# Designing a minibinder against a bacterial succinyltransferase

The target is 2,3,4,5-tetrahydropyridine-2,6-dicarboxylate N-succinyltransferase, a bacterial enzyme of lysine biosynthesis. The site lies mainly on the strands and loops that open the sequence shown, which may be a single domain.

Target sequence: MPVVVEDGAFIGSRSIIVEGVRIKKGAVIGANVTLTSSTPIIDVTGKEPVEVKGVVEENSVVIPGTRPKEFPSGIFNTPCALVIGKRKESTDEKTSLNDALRTFGVEV

Starting binder, 93 residues: GAPVPSYNLIVLNELLDADGRLREDAVRRFRANDSSVRQNPDGSLTLTIRGERFDLPPAEPAAVDSERGVLFQVRSIAEARRLNDLLDRVFAQ

Co-folded model of the target and the binder:
């Protein structure tokens, strides 16, 4: 499955997007985010985390993250992507992008 | 038929200006680090960083965002990670 980047999505520098990943309309991906079909994408905006793989939902603001994982020799942090917010609707894509970057402190 | 290796993308915003042209200060930074970068007529980049060569075709035409973050194809995630490691050295923080 090829990479799909839908209209209005912005992807920060040094980010790597691998086959099997869809980045939906208006999503904002920060710098140094690596997304493969197996990379956990964890929405941390609610009371409980919501984990998906392979899809960044519309207008999601995403940064690099880590989360603990258990291995036979112990618990170690492994990379993931964190959804930390949503981009607000606007009549101007540049304005809504700049607002999201400022609001969530996203490095690009 | 042979597979088309078009499914790995890297974003290299710091190398290009708003018009999608290679920035002169990026070229100077590469040169200062025993490295080179050039933009070819088809939009692809050729980078040699301390003796390691990378040939990066532009993303498929429909995926090019001329305003922000030009997407480039890499042959594998390993190539993308190696390139990022070498770029860190060129643009030392």
């Amino acid at each position: 499955m090829p990479v799909v980047v839908e209209d209005g999505a912005f992807i920060g520098s040094r980010s790597i997007i691998v086959e099997g990943v869809r980045i939906k309309k208006g999503a904002v991906i920060g710098a140094n985010v690596t997304l493969t079909s197996s990379t956990p994408i964890i929405d941390v905006t609610g009371k409980e985390p919501v984990e998906v793989k392979g899809v960044v939902e519309e207008n999601s603001v995403v940064i690099p993250g880590t989360r603990p994982k258990e291995f036979p020799s112990g618990i170690f942090n492994t990379p993931c992507a964190l959804v930390i917010g949503k981009r607000k609707e606007s009549t101007d894509e540049k304005t809504s992008l700049n607002d999201a970057l400022r609001t969530f402190g996203v490095e690009v | 038929g042979a597979p088309v290796p078009s499914y790995n993308l890297i974003v290299l915003n710091e190398l290009l200006d708003a018009d999608g042209r290679l920035r002169e200060d990026a070229v100077r930074r590469f040169r200062a680090n025993d490295s080179s970068v050039r933009q070819n007529p088809d939009g692809s980049l050729t980078l040699t960083i301390r003796g390691e060569r990378f040939d990066l075709p532009p993303a498929e035409p429909a995926a090019v965002d001329s305003e922000r973050g030009v997407l480039f194809q890499v042959r594998s995630i390993a190539e993308a990670r190696r390139l990022n490691d070498l770029l860190d050295r060129v643009f030392a923080q």

All structures and changes in binding here are computational predictions, unconfirmed by experiment. Each candidate makes its substitutions in the reference, the best binder so far.

## V11H and E67Q

Do V11H and E67Q weaken binding? Yes, they are predicted to. V11, on the binder's first strand, nestles against target I11, G12 and S13 and forms backbone hydrogen bonds with target R14 and S15. Histidine keeps only the S13 contact, suggesting that its ring fits poorly. Binder loop position 67 merely grazes the target with either side chain.

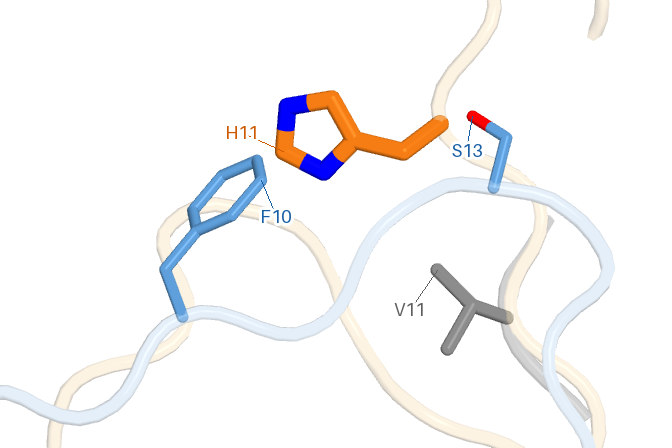
V11H near target F10 and S13, with the old binder overlaid on the new pose: old side chain gray, new orange, target residues blue. Each close-up shows one of several predicted models, with close polar atoms joined by dashes; a bond that most other predictions lack is treated as absent in the text.

## R68Y and L87E

Could you say whether R68Y with L87E is likely to hurt the interaction? Yes, it likely hurts badly, and no reliable binding position emerges. In the reference, loop residue R68 rests against target F10, and L87, on the second helix, against target R14. Either replacing the flexible arginine or charging a greasy position could be responsible.

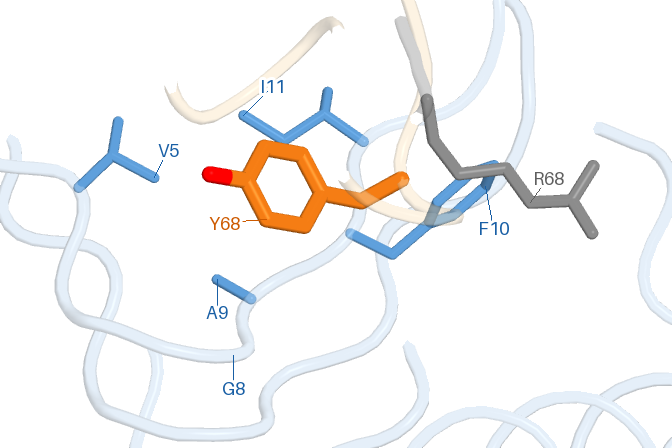
R68Y overlaid on the earlier pose, near target V5 and G8 to I11.

## E67W and N84Y

What's the likely effect of E67W with N84Y? Likely a loss in binding. On the binder's second helix, N84 hydrogen-bonds with target R14. Tyrosine reaches further, to target S15 and I16, but the R14 hydrogen bonds disappear, including the one from binder V11. The ring may disturb strand pairing, while W67 finds no consistent partner.

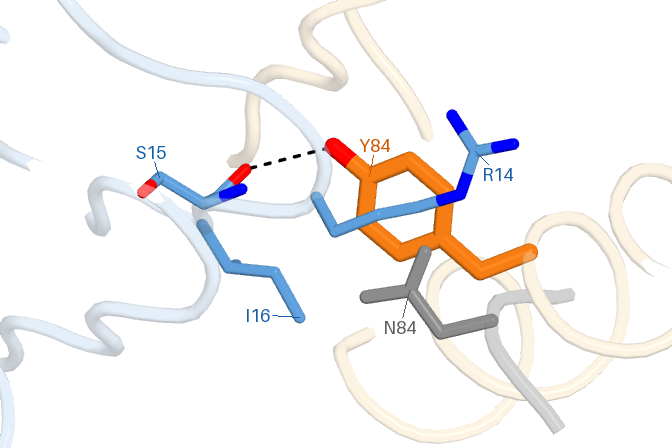
N84Y beside target R14, S15 and I16.

## N8Y and D88E

Does the N8Y, D88E candidate lose affinity? Yes, predicted affinity falls. On the binder's first strand, Y8 leans on target V18, which asparagine only brushed. On the second helix, E88 preserves the salt bridge to target R14, but neighboring L87 loses touch with that arginine. The longer acid may unsettle the packing there.

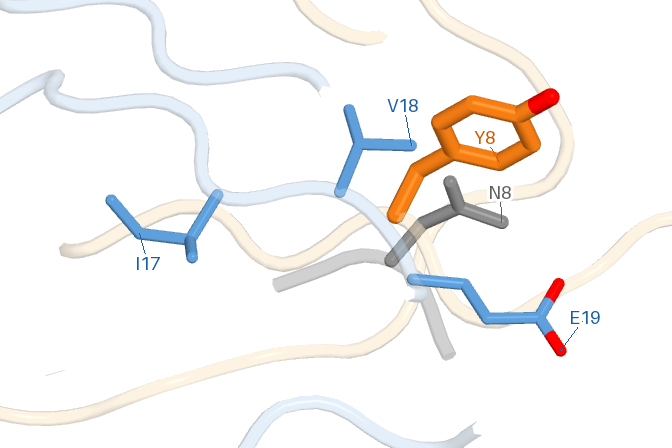
N8Y beside target I17, V18 and E19.

## A80Q

Should A80Q be considered a downgrade from the reference? Yes, a severe predicted downgrade, with no dependable placement on the target. A80 sets its methyl group against target I16 from the binder's second helix. This lone substitution suggests a snug, nonpolar spot that cannot accommodate a long polar side chain.

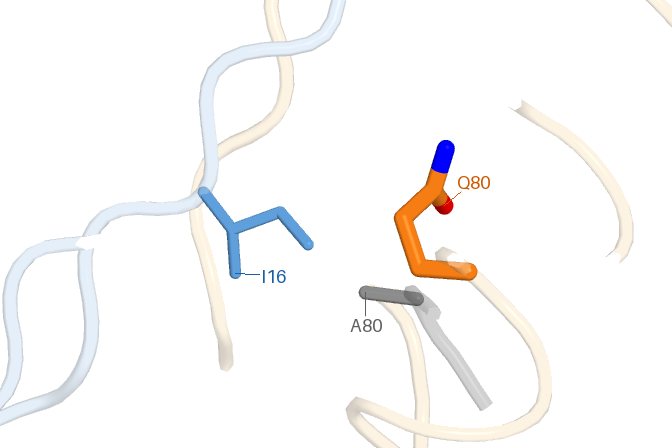
A80Q beside target I16.

## L87Q and F91V

Do L87Q and F91V weaken binding? Yes, sharply in the model, which finds no convincing complex. On the binder's second helix, L87 lies against target R14 and F91 grazes it. Arginine has a hydrocarbon stem, so making one neighbor polar and shrinking the other may remove useful nonpolar cover.

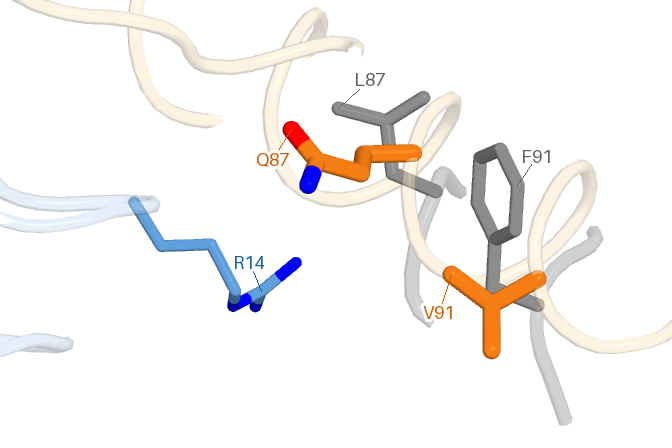
L87Q and F91V beside target R14.

## V37I and E60R

Are V37I and E60R likely to hurt the interaction? No, they should actually help, and this candidate becomes the reference. Neither position, on the binder's second strand and in a loop respectively, consistently touches the target before or after. Elsewhere, binder P5 gains contact with target P2, and binder S6 forms a backbone hydrogen bond with target V3, although some contact with target R14 is lost. Any benefit appears indirect.

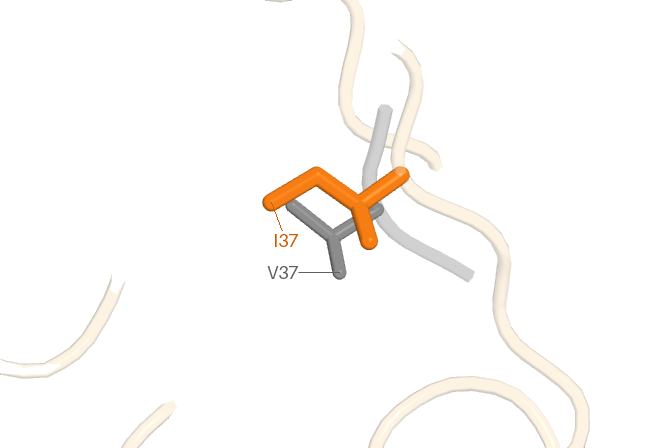
V37I, with no target residue close enough to draw.

## V11R and E14V

What's the likely effect of V11R with E14V? Likely a large loss in binding, with no trustworthy docked arrangement. Binder loop residue E14 normally hydrogen-bonds to target S13 and forms a salt bridge with target R14. Valine can do neither, and R11 brings bulk and positive charge close to that same arginine, so both are plausible causes.

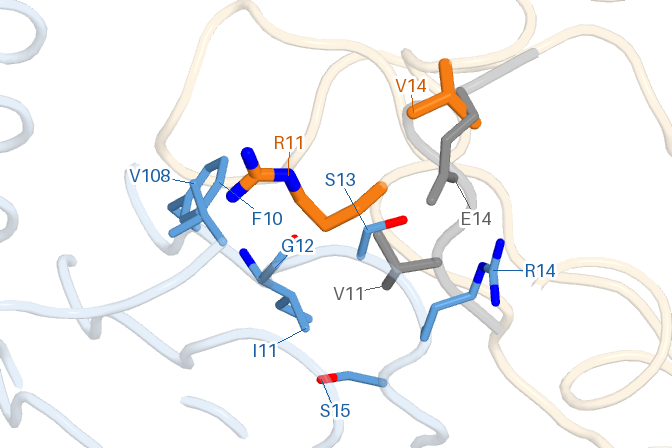
V11R and E14V overlaid on the earlier pose, near target F10 to S15 and V108.

## L9S and I10T

Does the L9S, I10T candidate lose affinity? Yes, modelled affinity drops. On the binder's first strand, L9 contacts target V3 and pairs its backbone with target I17. Serine loses both, while T10, like isoleucine, makes only glancing contact. The binder shifts and sheds its backbone bonds to target V3 and E19, suggesting that the strand needs hydrophobic anchoring.

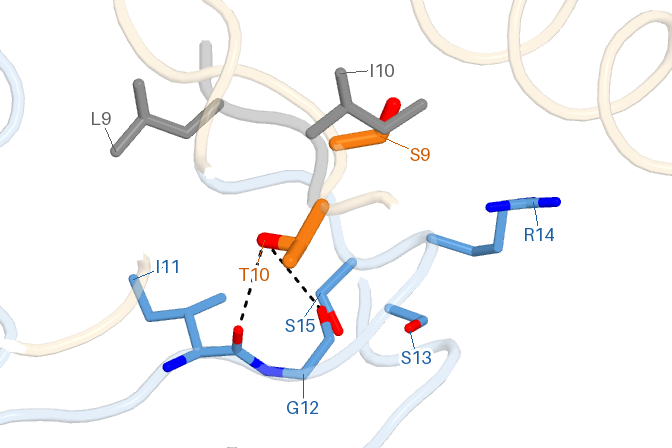
L9S and I10T near target I11 to S15, with the old binder overlaid on the new pose.

## N8F

Is N8F a downgrade from the reference? No, computationally it is essentially a lateral move, and it is not kept. Phenylalanine settles against target V18, where asparagine made only light contact. An aromatic ring seems tolerated but unrewarded here, which hints, without proving, that D88E caused the earlier loss alongside N8Y.

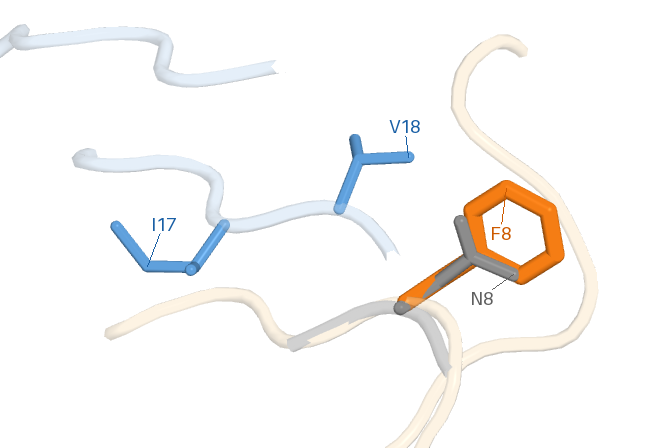
N8F beside target I17 and V18.

## L9K and V11L

Do L9K and V11L weaken binding? Yes, the predicted loss is large. The binder slides, K9 only skims target S15, and L11 only skims target S13 and R14. Both positions lose their backbone pairing. Lysine probably suits nonpolar target V3 poorly, and even leucine may be a bad match for a space that fits compact valine.

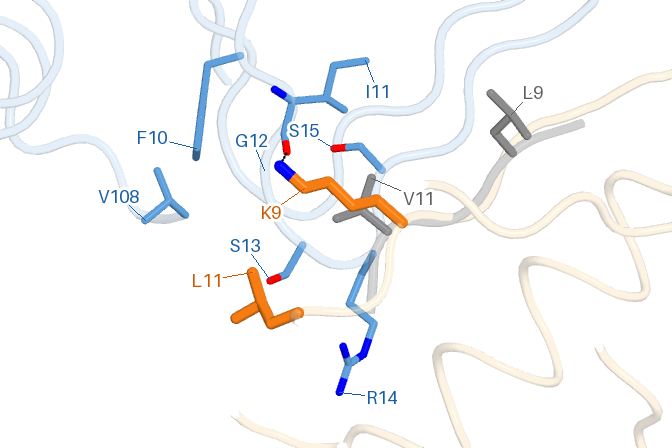
L9K and V11L near target F10 to S15 and V108, with the old binder overlaid on the new pose.

## S6W and I10L

Would you expect S6W with I10L to hurt the interaction? No, it probably stays about the same, and the reference stands. In the binder's opening loop, W6 retains the hydrogen bond to target V3, which uses only backbone atoms. L10 meets target R14, whereas isoleucine brushed target S15 and I16. Binder R68 loses a hydrogen bond to target V5, with little apparent net cost.

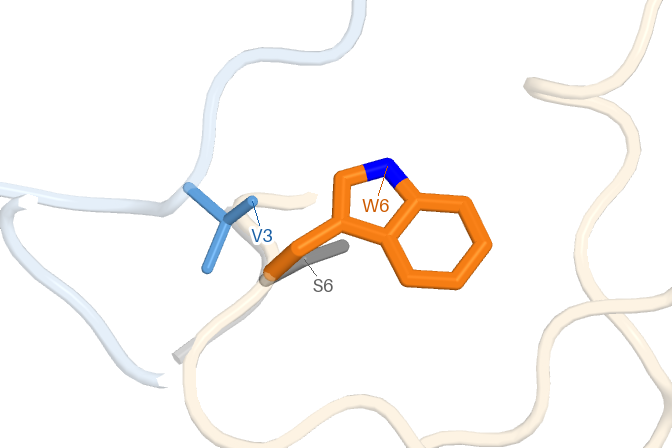
S6W beside target V3.

## S6F and V11R

What's the likely effect of S6F with V11R? Likely a steep loss in binding. R11 contacts target F10 through S13 and hydrogen-bonds to target I11, but gives up valine's pairing with target R14 and S15. The binder shifts, and F6 pairs with target E19 instead of V3. Since tryptophan was tolerated at position 6, arginine is the likelier cause.

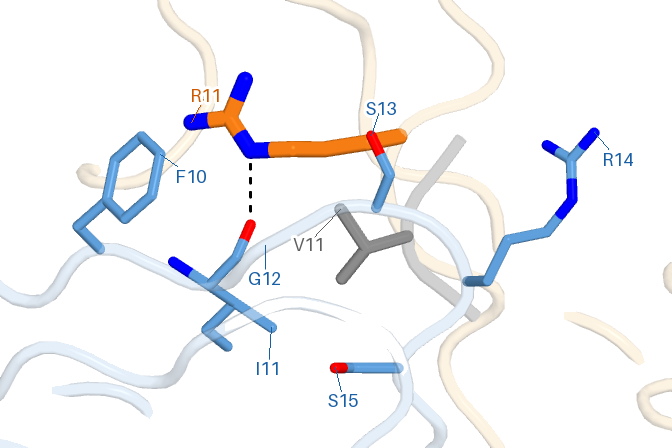
V11R beside target F10 to S15.

## V64T and I77L

Does the V64T, I77L candidate lose affinity? No, it gains predicted affinity and becomes the reference. On the binder's second helix, I77 touches target V18, while leucine reaches both V18 and I16. Binder N84 also gains hydrogen bonding with target R14. Leucine's branching may fit this hydrophobic patch better, although loop residue T64, without lasting target contact, could contribute indirectly.

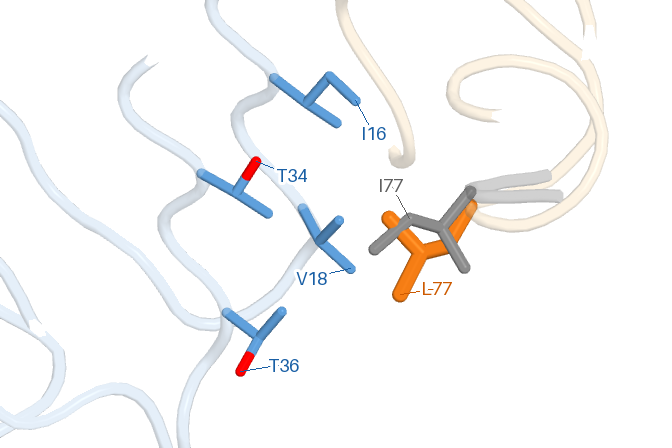
I77L near target I16, V18, T34 and T36.

## L71M

Should L71M count as a downgrade? No, it is a predicted upgrade and is carried forward. On the binder's fifth strand, leucine grazes target V5, whereas methionine grazes target I11. Binder N13 loses its hold on target S13, and binder R68 its backbone bond to target I11. These contacts do not explain the gain.

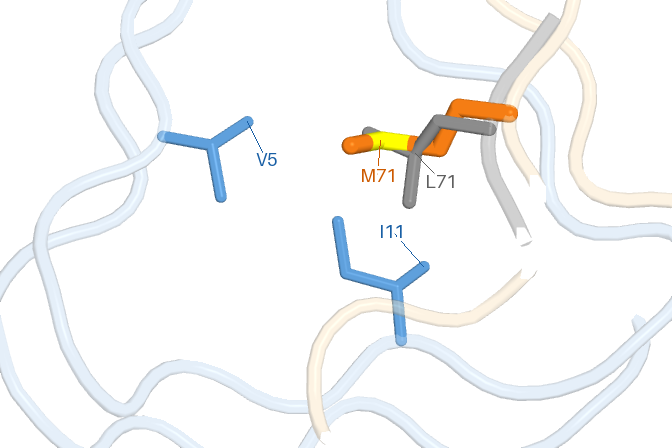
L71M near target V5 and I11.

## Y7V and L87Y

Do Y7V and L87Y weaken binding? Yes, heavily, according to the prediction. Binder loop residue Y7 spreads over target M1, P2 and E19, but valine keeps only the backbone bond to E19. Y87 presses closer to target R14 than leucine does, yet binder N84 loses a hydrogen bond there and binder L77 leaves target I16. Lost aromatic coverage and crowding at the helix may both matter.

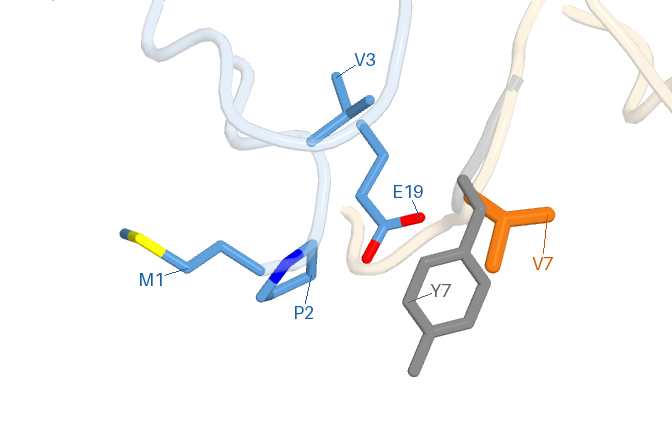
Y7V near target M1, P2, V3 and E19.

## Y7L and R81Y

Is Y7L with R81Y likely to hurt the interaction? Yes, it likely does. L7 retains target P2 and the backbone bond to E19, but not M1, and binder P5 and S6 lose their contacts. On the second helix, Y81 rests on target I16, which arginine only brushed, while binder L77 loses target V18. Leucine may be too small to replace the ring, though the substitutions are not tested separately.

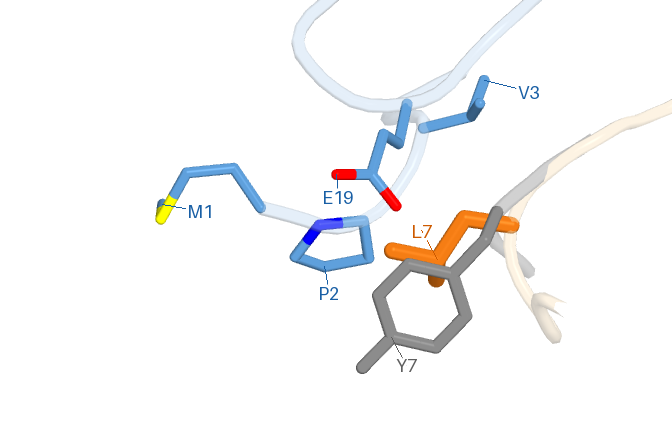
Y7L near target M1, P2, V3 and E19.

## What the target asks of a binder

The best design carries V37I, E60R, V64T, L71M and I77L. Its predicted binding is far better than the start's, and its interface is modelled with confidence.

Final binder: GAPVPSYNLIVLNELLDADGRLREDAVRRFRANDSSIRQNPDGSLTLTIRGERFDLPPARPAATDSERGVMFQVRSLAEARRLNDLLDRVFAQ

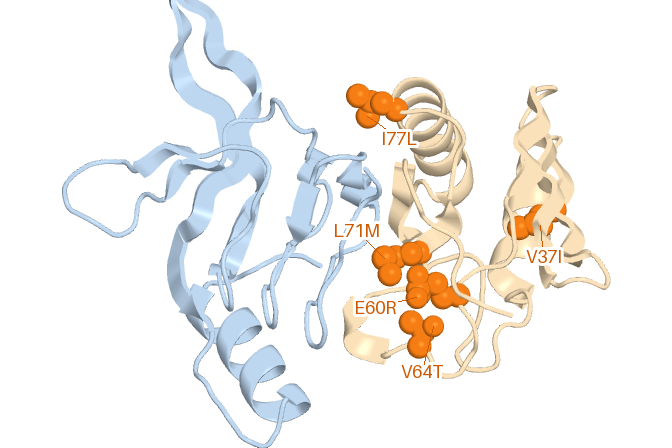
The final complex, with the target pale blue, the binder pale orange and side chains changed from the start as orange spheres.

The predictions favor a binder strand whose backbone pairs with target R14, S15 and I17, extended by loop bonds to target V3 and E19. They favor a broad aromatic at binder position 7, hydrophobic leucine at 9 and compact valine at 11. Positions 6, 8 and 10 appear more forgiving.

Against target I16 and V18, the preferred binder helix offers leucine at 77 and tiny alanine at 80. Around target R14, it supplies hydrogen bonds from N84, a nonpolar neighbor in L87 and a salt bridge from D88, joined by another from binder loop residue E14. Binder R68 and E67 add salt bridges to target D7 and R87, respectively, and methionine is favored at 71.

The predictions discourage enlarging binder positions 11 or 80, making 9 or 87 polar, shrinking 7, or placing tyrosine at 84 or 87. Only the warning at 80 rests on a lone substitution. Throughout, extra side-chain contact tends not to pay when backbone pairing is lost.